# Mutants of a minibinder against a Dietzia flavin-dependent oxidoreductase

A tryptophan just before the target's C-terminus marks a site where a helix lies beside a β-strand, with a basic loop farther along. The target is an LLM class flavin-dependent oxidoreductase from an unclassified Dietzia, possibly one domain of it, and the binder has 68 residues. All structures and outcomes here are computed predictions, and none has been tested experimentally.

Target sequence: TEAPTARIDKPQVMAGINVIVADTDEEAQREFTTLQQMFLDLRAGRRRKIQPPVDPAQFAGSSPGMLEISAVGSPETVKAQLDEFVERTGADELITVTYAFDPAVRNRSIELLAELWF

Starting binder: SFYRVSLDGASLLIFRRDGPLEDLDIEVSPEKDDDDDVAVWRVKYGDYWFALFAPADSEPVIEEEDRR

At the start, the binder's second strand pairs with target residues Leu94 to Thr98 through backbone hydrogen bonds. Mutations always refer to the binder, and each mutant is built on, and compared with, the best design so far.

## L12F+F50L

L12F+F50L is far inferior to the starting design by the score. In the binder's second strand, Leu12 touches target Ile95 and Val97, whereas Phe12 keeps only Ile95. In the fifth strand, Phe50 rests on target Met14 and Ile95, while Leu50 merely grazes Ile95 and Val97. Both mutations thin the hydrophobic packing, so either could be responsible.

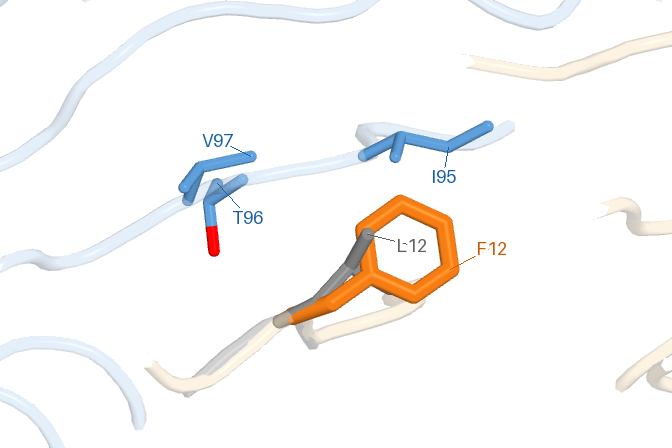
L12F beside target Ile95, Thr96 and Val97, with the old side chain gray, the new one orange and target residues blue. Dashes in these pictures mark polar contacts in a single prediction; some don't hold up in repeat predictions, and the text doesn't count them.

## L12A+R17I

The score rates L12A+R17I superior, and it becomes the best design so far. Ala12 gives up most of the leucine's packing. In the loop after the second strand, Ile17 preserves the arginine's contacts with target Val86 and Asp92, including the backbone hydrogen bond, and adds Leu94. A hydrophobic side chain plausibly suits this largely nonpolar spot, although the two mutations are not separated.

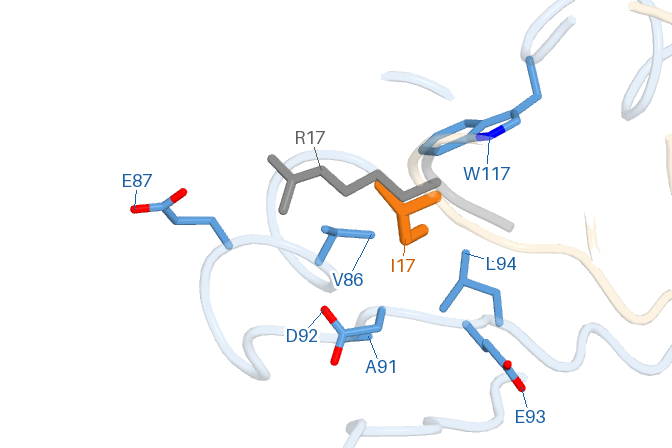
R17I with target Val86, Asp92 and Leu94.

## I14V+L21E

I14V+L21E proves inferior. In the pairing strand, Ile14 skims target Leu94, and Val14 instead packs against Ile95. Loop residue Leu21 lightly touches target Glu93, while Glu21 has no lasting contact. Repulsion between the glutamates is possible, but the contacts offer no clear explanation.

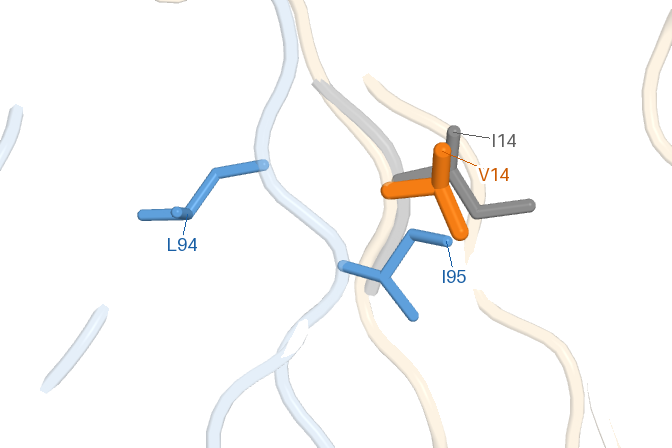
I14V with target Leu94 and Ile95.

## I17R+E22D

With I17R+E22D, the design is inferior by the score. The restored arginine keeps target Val86 and the backbone bond to Asp92 but no longer packs against Asp92 or Leu94. Binder loop position 22 makes no stable contact as either acid, so the lost packing at 17 is the likelier cause.

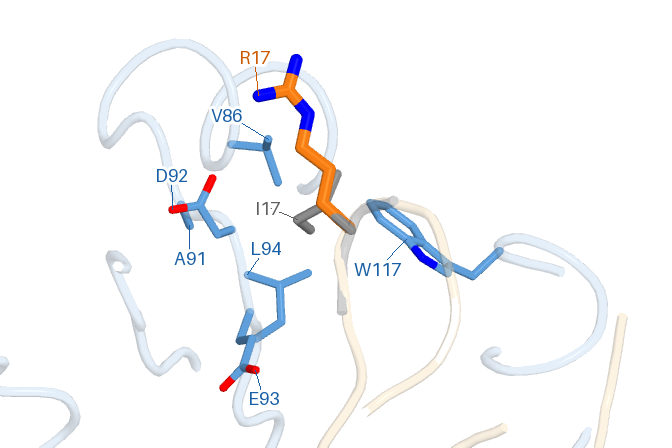
I17R with target Val86, Asp92 and Leu94.

## F15M+F50N

F15M+F50N comes out far inferior. From the pairing strand, Phe15 spans target Leu94, Thr96, Trp117 and Phe118. Met15 retains the backbone bond to Leu94 but packs only against the two aromatics. Asn50 still meets target Ile95, now with a small polar amide. The loss of either broad, nonpolar ring could explain the drop.

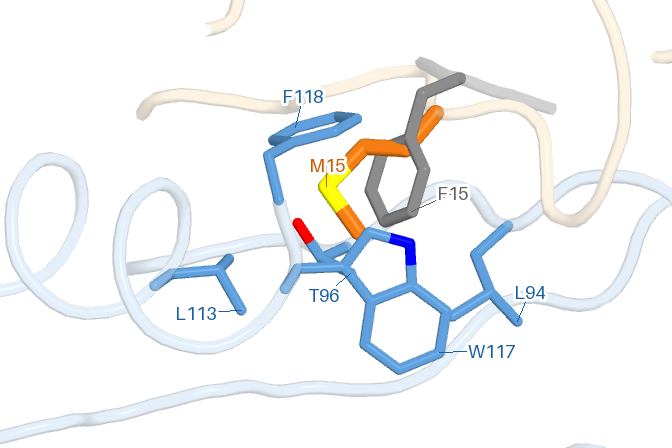
F15M with target Leu94, Thr96, Trp117 and Phe118.

## S11Y+D36E

By the score, S11Y+D36E is far inferior. Tyr11 keeps the serine's backbone bond to target Thr98 and its contacts with Arg106 and Ile110, and loop residue Glu36 touches target Arg47 as the aspartate does. However, binder Arg4 loses target Asn107 and Ile110, and binder Val38 loses Arg48. The bulky tyrosine may crowd Arg4 away from the helix.

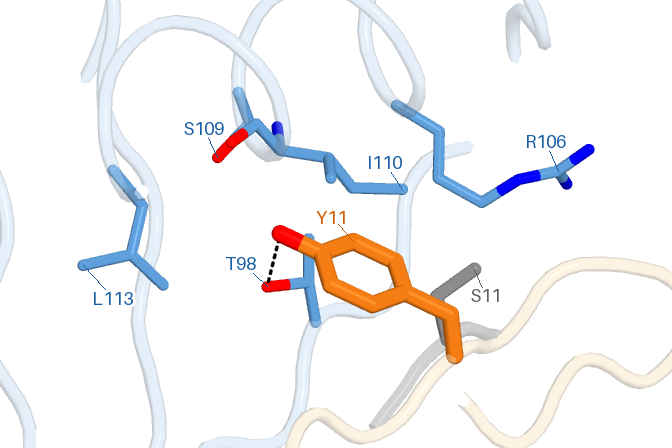
S11Y with target Thr98, Arg106 and Ile110.

## F2V+I17L

The F2V+I17L mutant is inferior. In the first strand, Phe2 reaches target Ala114 and Phe118, while the smaller Val2 reaches only Phe118. Leu17 adds target Ala91 and Trp117 to the isoleucine's contacts. Either these additions fail to offset the lost ring, or leucine itself fits less well.

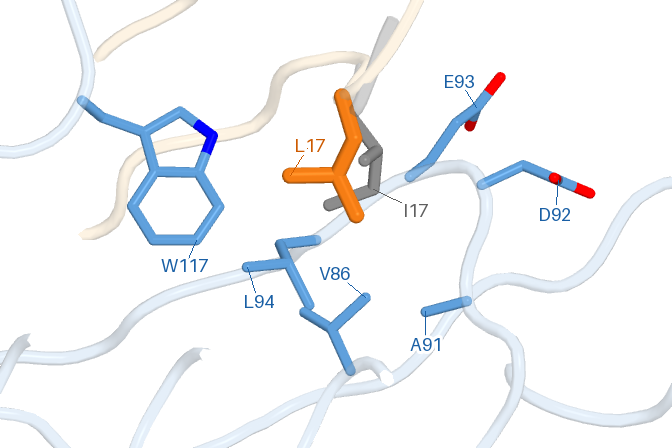
I17L with target Val86, Ala91, Leu94 and Trp117.

## V38I+D47A+F50L

Together, V38I+D47A+F50L give a far inferior design. Like the valine, binder Ile38 lies along the target's Arg47, Arg48 and Lys49 loop. Binder position 47 has no lasting contact before or after, and Leu50 still touches target Ile95. These similar contacts leave the drop unexplained, though replacement of Phe50 again accompanies a large loss.

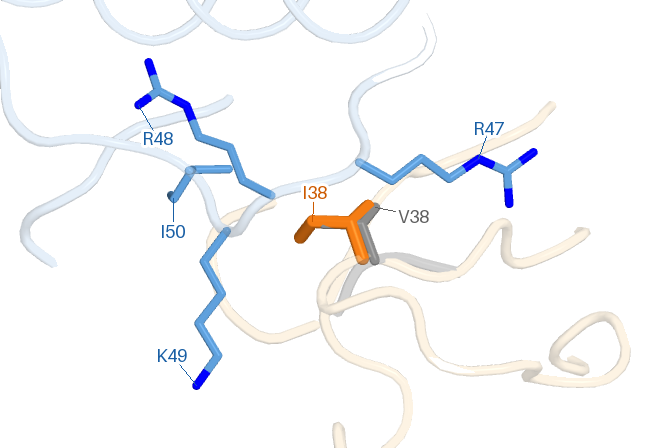
V38I with target Arg47, Arg48 and Lys49.

## I17L+F50L

I17L+F50L is also far inferior by the score. Leu17 gains target Trp117, and Leu50 retains Ile95. Since I17L costs less when paired with F2V, suspicion falls on F50L. The phenylalanine may fill space or support the binder's own sheet in a way that leucine cannot.

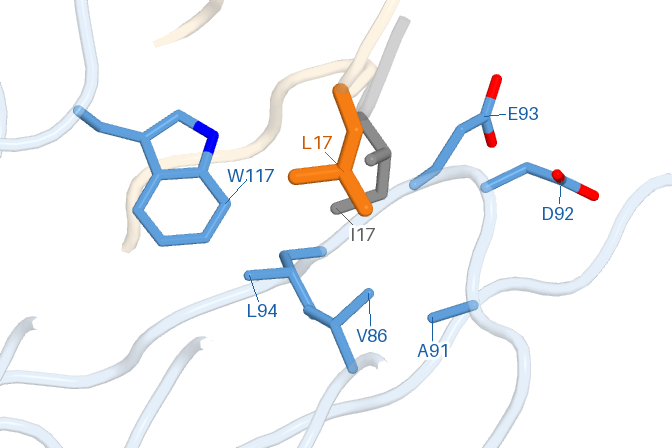
I17L with target Val86, Asp92, Leu94 and Trp117.

## F50L+L52E

For F50L+L52E, the outcome is far inferior. Phe50 and Leu52, both in the fifth strand, normally cover target Ile95 and Val97. The mutant cannot be placed reliably on the target, so its contacts are unknown. A carboxylate facing valine would be costly to bury and may compound the loss of the ring.

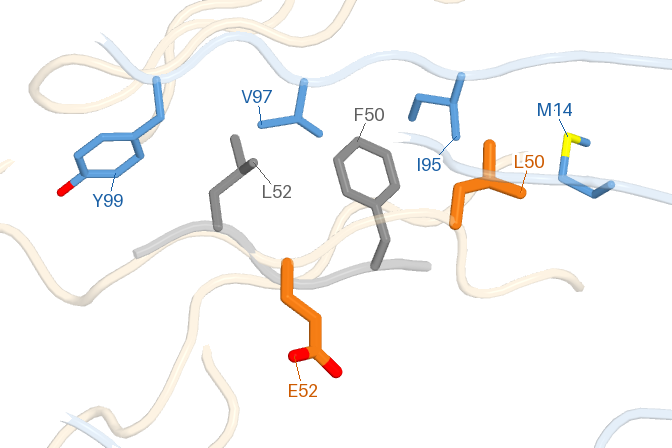
F50L+L52E with target Met14, Ile95, Val97 and Tyr99.

## I17Y+V38A

The score places I17Y+V38A as far inferior. Tyr17 trades target Leu94 for Trp117, perhaps because its ring is too large to sit where isoleucine does. Binder Ala38 keeps packing on target Arg47 but loses the backbone hydrogen bond to it, along with Arg48 and Lys49. Two separate patches change, and their shares are unresolved.

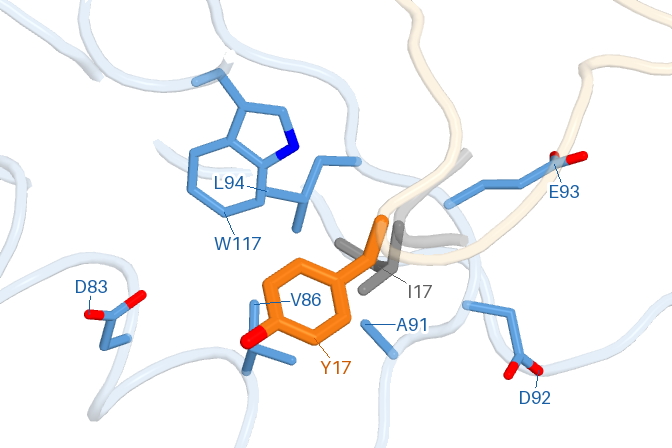
I17Y with target Val86, Asp92, Leu94 and Trp117.

## F15Y+F53L

F15Y+F53L is inferior. Tyr15 holds target Leu94 and Trp117 but loses Thr96 and Phe118, suggesting that the hydroxyl displaces the ring in this mostly hydrophobic pocket. In the fifth strand, Leu53 preserves the phenylalanine's packing on target Met38 and Leu42 and its backbone bond to Tyr99. The contacts therefore point toward position 15, without isolating it.

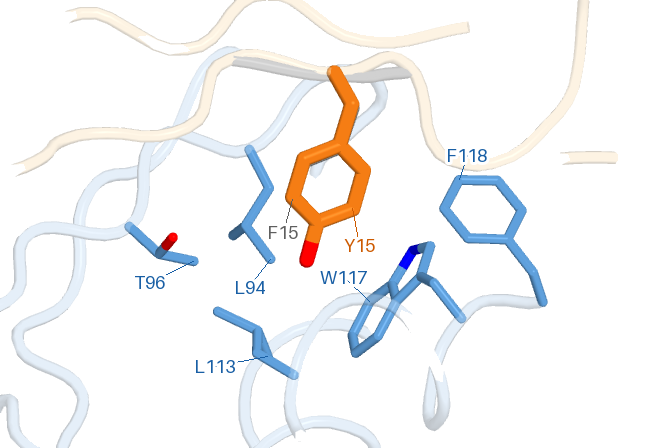
F15Y with target Leu94, Thr96, Trp117 and Phe118.

## L21R+D37E

L21R+D37E is about level by the score and is not carried forward. Where Leu21 only brushes target Glu93, Arg21 forms a salt bridge, but binder Arg16 loses its own bridge to that residue. In another loop, Glu37 packs against target Lys49, which the aspartate only grazes. Exchanging one salt bridge for another may account for the tie.

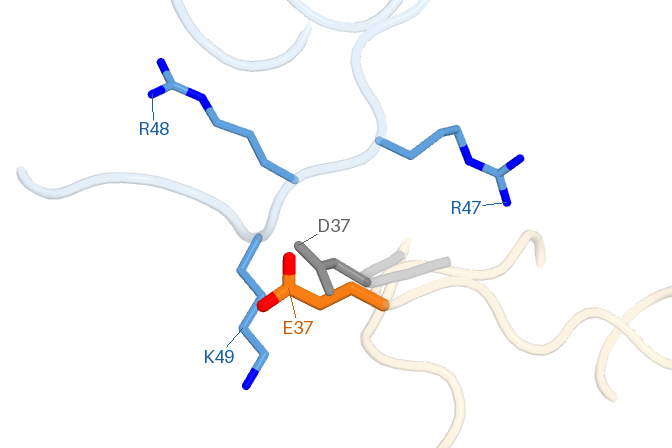
D37E with target Arg47, Arg48 and Lys49.

## I14Y+F15L+R16N

Three consecutive mutations in the pairing strand, I14Y+F15L+R16N, yield a far inferior design. Tyr14, like the isoleucine, makes only glancing contact. Leu15 loses the backbone bond to target Leu94 and nearly all the ring's packing, and Asn16 loses the hydrogen bond to target Gln12 and the salt bridge to Glu93. The binder shifts position, consistent with this end of the strand losing its anchors.

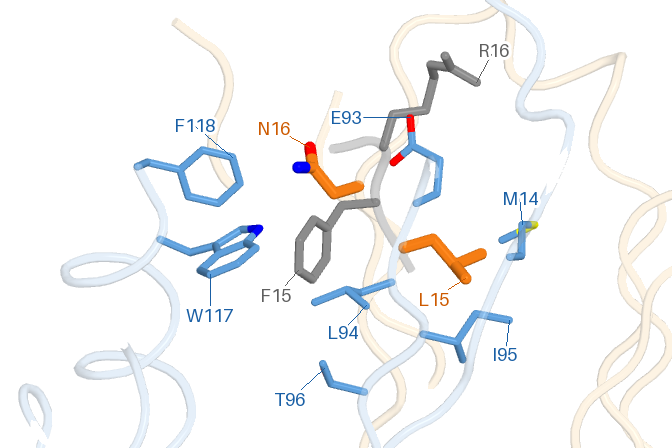
F15L+R16N with target Glu93, Leu94, Trp117 and Phe118.

## L13V+R16Y+D18N

The combination L13V+R16Y+D18N is inferior. Val13 stays paired with target Thr96 and touches Ile110, but lacks the leucine's reach to Leu113. Tyr16 packs against target Glu93 without the arginine's salt bridge or bond to Gln12. Loop residue Asn18 gains hydrogen bonds to target Asp92 that the aspartate lacks, apparently too little to compensate.

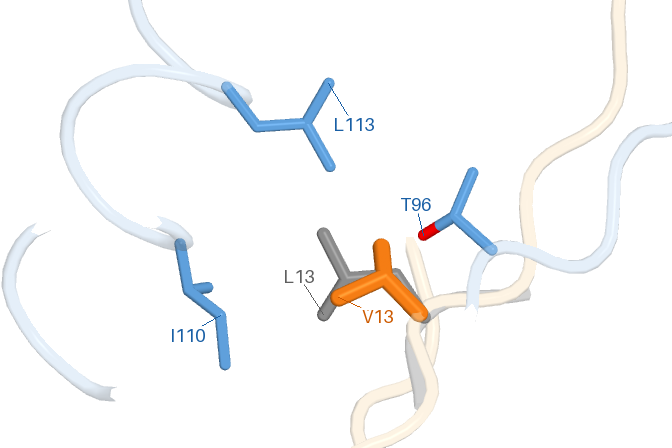
L13V with target Thr96, Ile110 and Leu113.

## A39D+Y48T

A39D+Y48T leaves the design inferior by the score. In the fourth strand, Ala39 brushes target Arg47, yet Asp39 forms no lasting contact despite its complementary charge. In the fifth, Thr48 still touches target Met14, presumably covering less than the tyrosine. Binder Lys32 also approaches target Arg47, which may add repulsion.

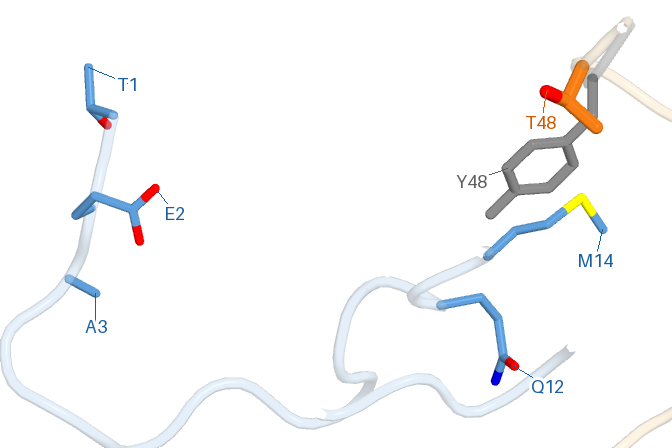
Y48T with target Gln12 and Met14.

## L13I+A39G+F50E

The L13I+A39G+F50E mutant is far inferior. Ile13 keeps target Thr96 and Ile110 but, like valine, misses Leu113. Gly39 loses the faint contact with target Arg47, Glu50 leaves target Ile95, and the binder moves. A charge facing a hydrophobic patch is a plausible cause, and glycine may also loosen the fourth strand.

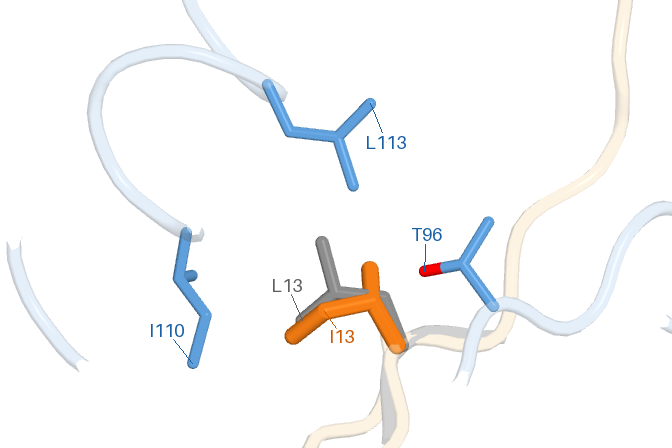
L13I with target Thr96, Ile110 and Leu113.

## A10V+I17V

A10V+I17V is superior by the score and becomes the best design so far. Val10, at the start of the pairing strand, touches target Tyr99 as alanine does, while Val17 retains Val86, Asp92 and Leu94. The essentially unchanged contacts do not explain the gain. Valine's preference for extended backbone conformations could help at either position.

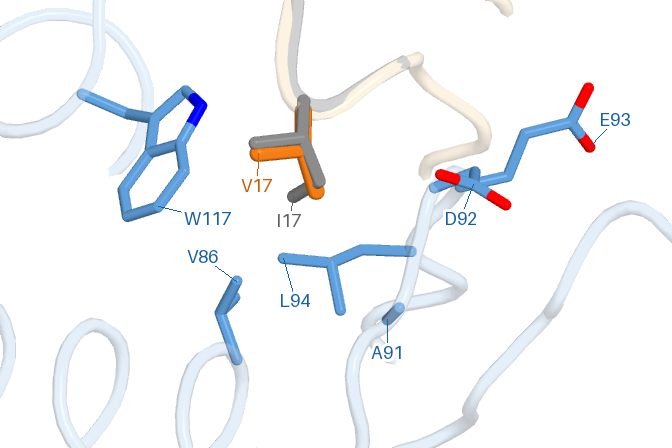
I17V with target Val86, Asp92 and Leu94.

## E22R+V38L+Y48F

With E22R+V38L+Y48F, the design is superior, and all three mutations are retained. Binder position 22, previously without stable contact, now touches target Gln12 and forms a salt bridge with Glu93. Binder Leu38 keeps the valine's packing along the basic loop, adds target Met38 and hydrogen-bonds to the Arg47 backbone. Neighboring binder Asp37 also gains hydrogen bonds to that loop. Phe48 adds target Ile95 to the tyrosine's contact with Met14. Each change is chemically plausible, but none is tested alone.

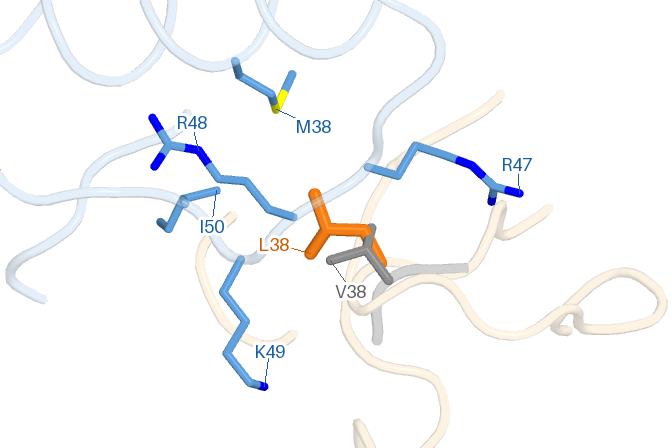
V38L with target Met38, Arg47, Arg48 and Lys49.

## The final design

The best design overall carries A10V+L12A+R17V+E22R+V38L+Y48F. It is far superior to the start by the score, and its interface is predicted with confidence.

Final binder: SFYRVSLDGVSALIFRVDGPLRDLDIEVSPEKDDDDDLAVWRVKYGDFWFALFAPADSEPVIEEEDRR

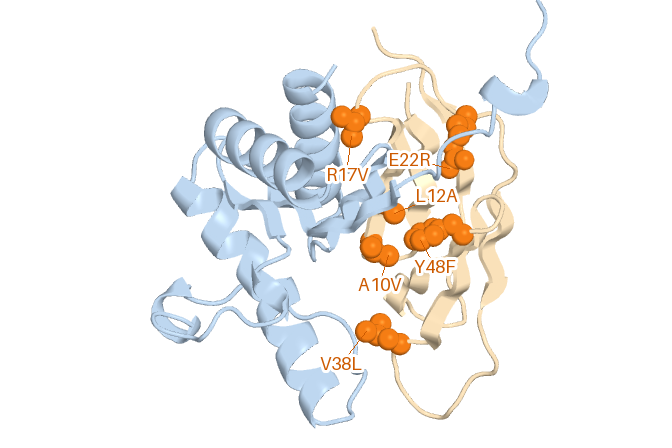
The final complex, with the target pale blue, the binder pale orange and side chains that differ from the start shown as orange spheres.

## What the predictions favor at this site

The predictions favor a binder strand paired with the target's backbone, with hydrogen bonds from binder positions 9, 11, 13, 15 and 17 to target Ala100, Thr98, Thr96, Leu94 and Asp92, respectively. Because every mutant combines mutations, the side-chain preferences are inferences.

Toward the target's helices, the favored binder residues are Phe15 against Trp117 and Phe118, Leu13 reaching Leu113, and a small Ser11 that leaves room for Arg4 to meet Asn107. Position 17 appears to suit a compact, β-branched valine or isoleucine against target Val86 and Leu94.

On the other face of the paired strands, binder Phe48, Phe50 and Leu52 cover target Met14, Ile95 and Val97, while alanine suffices at position 12. Every mutant lacking Phe50 is far inferior. At the edges, the predictions favor arginine near target Glu93, and binder Asp36, Asp37 and Leu38 along the target's basic loop.

The changes to avoid are replacement of binder Phe15 or Phe50, β-branching at 13, bulk at 11 or 17, and acidic side chains facing the hydrophobic strand. Extra contacts alone do not assure stronger predicted binding.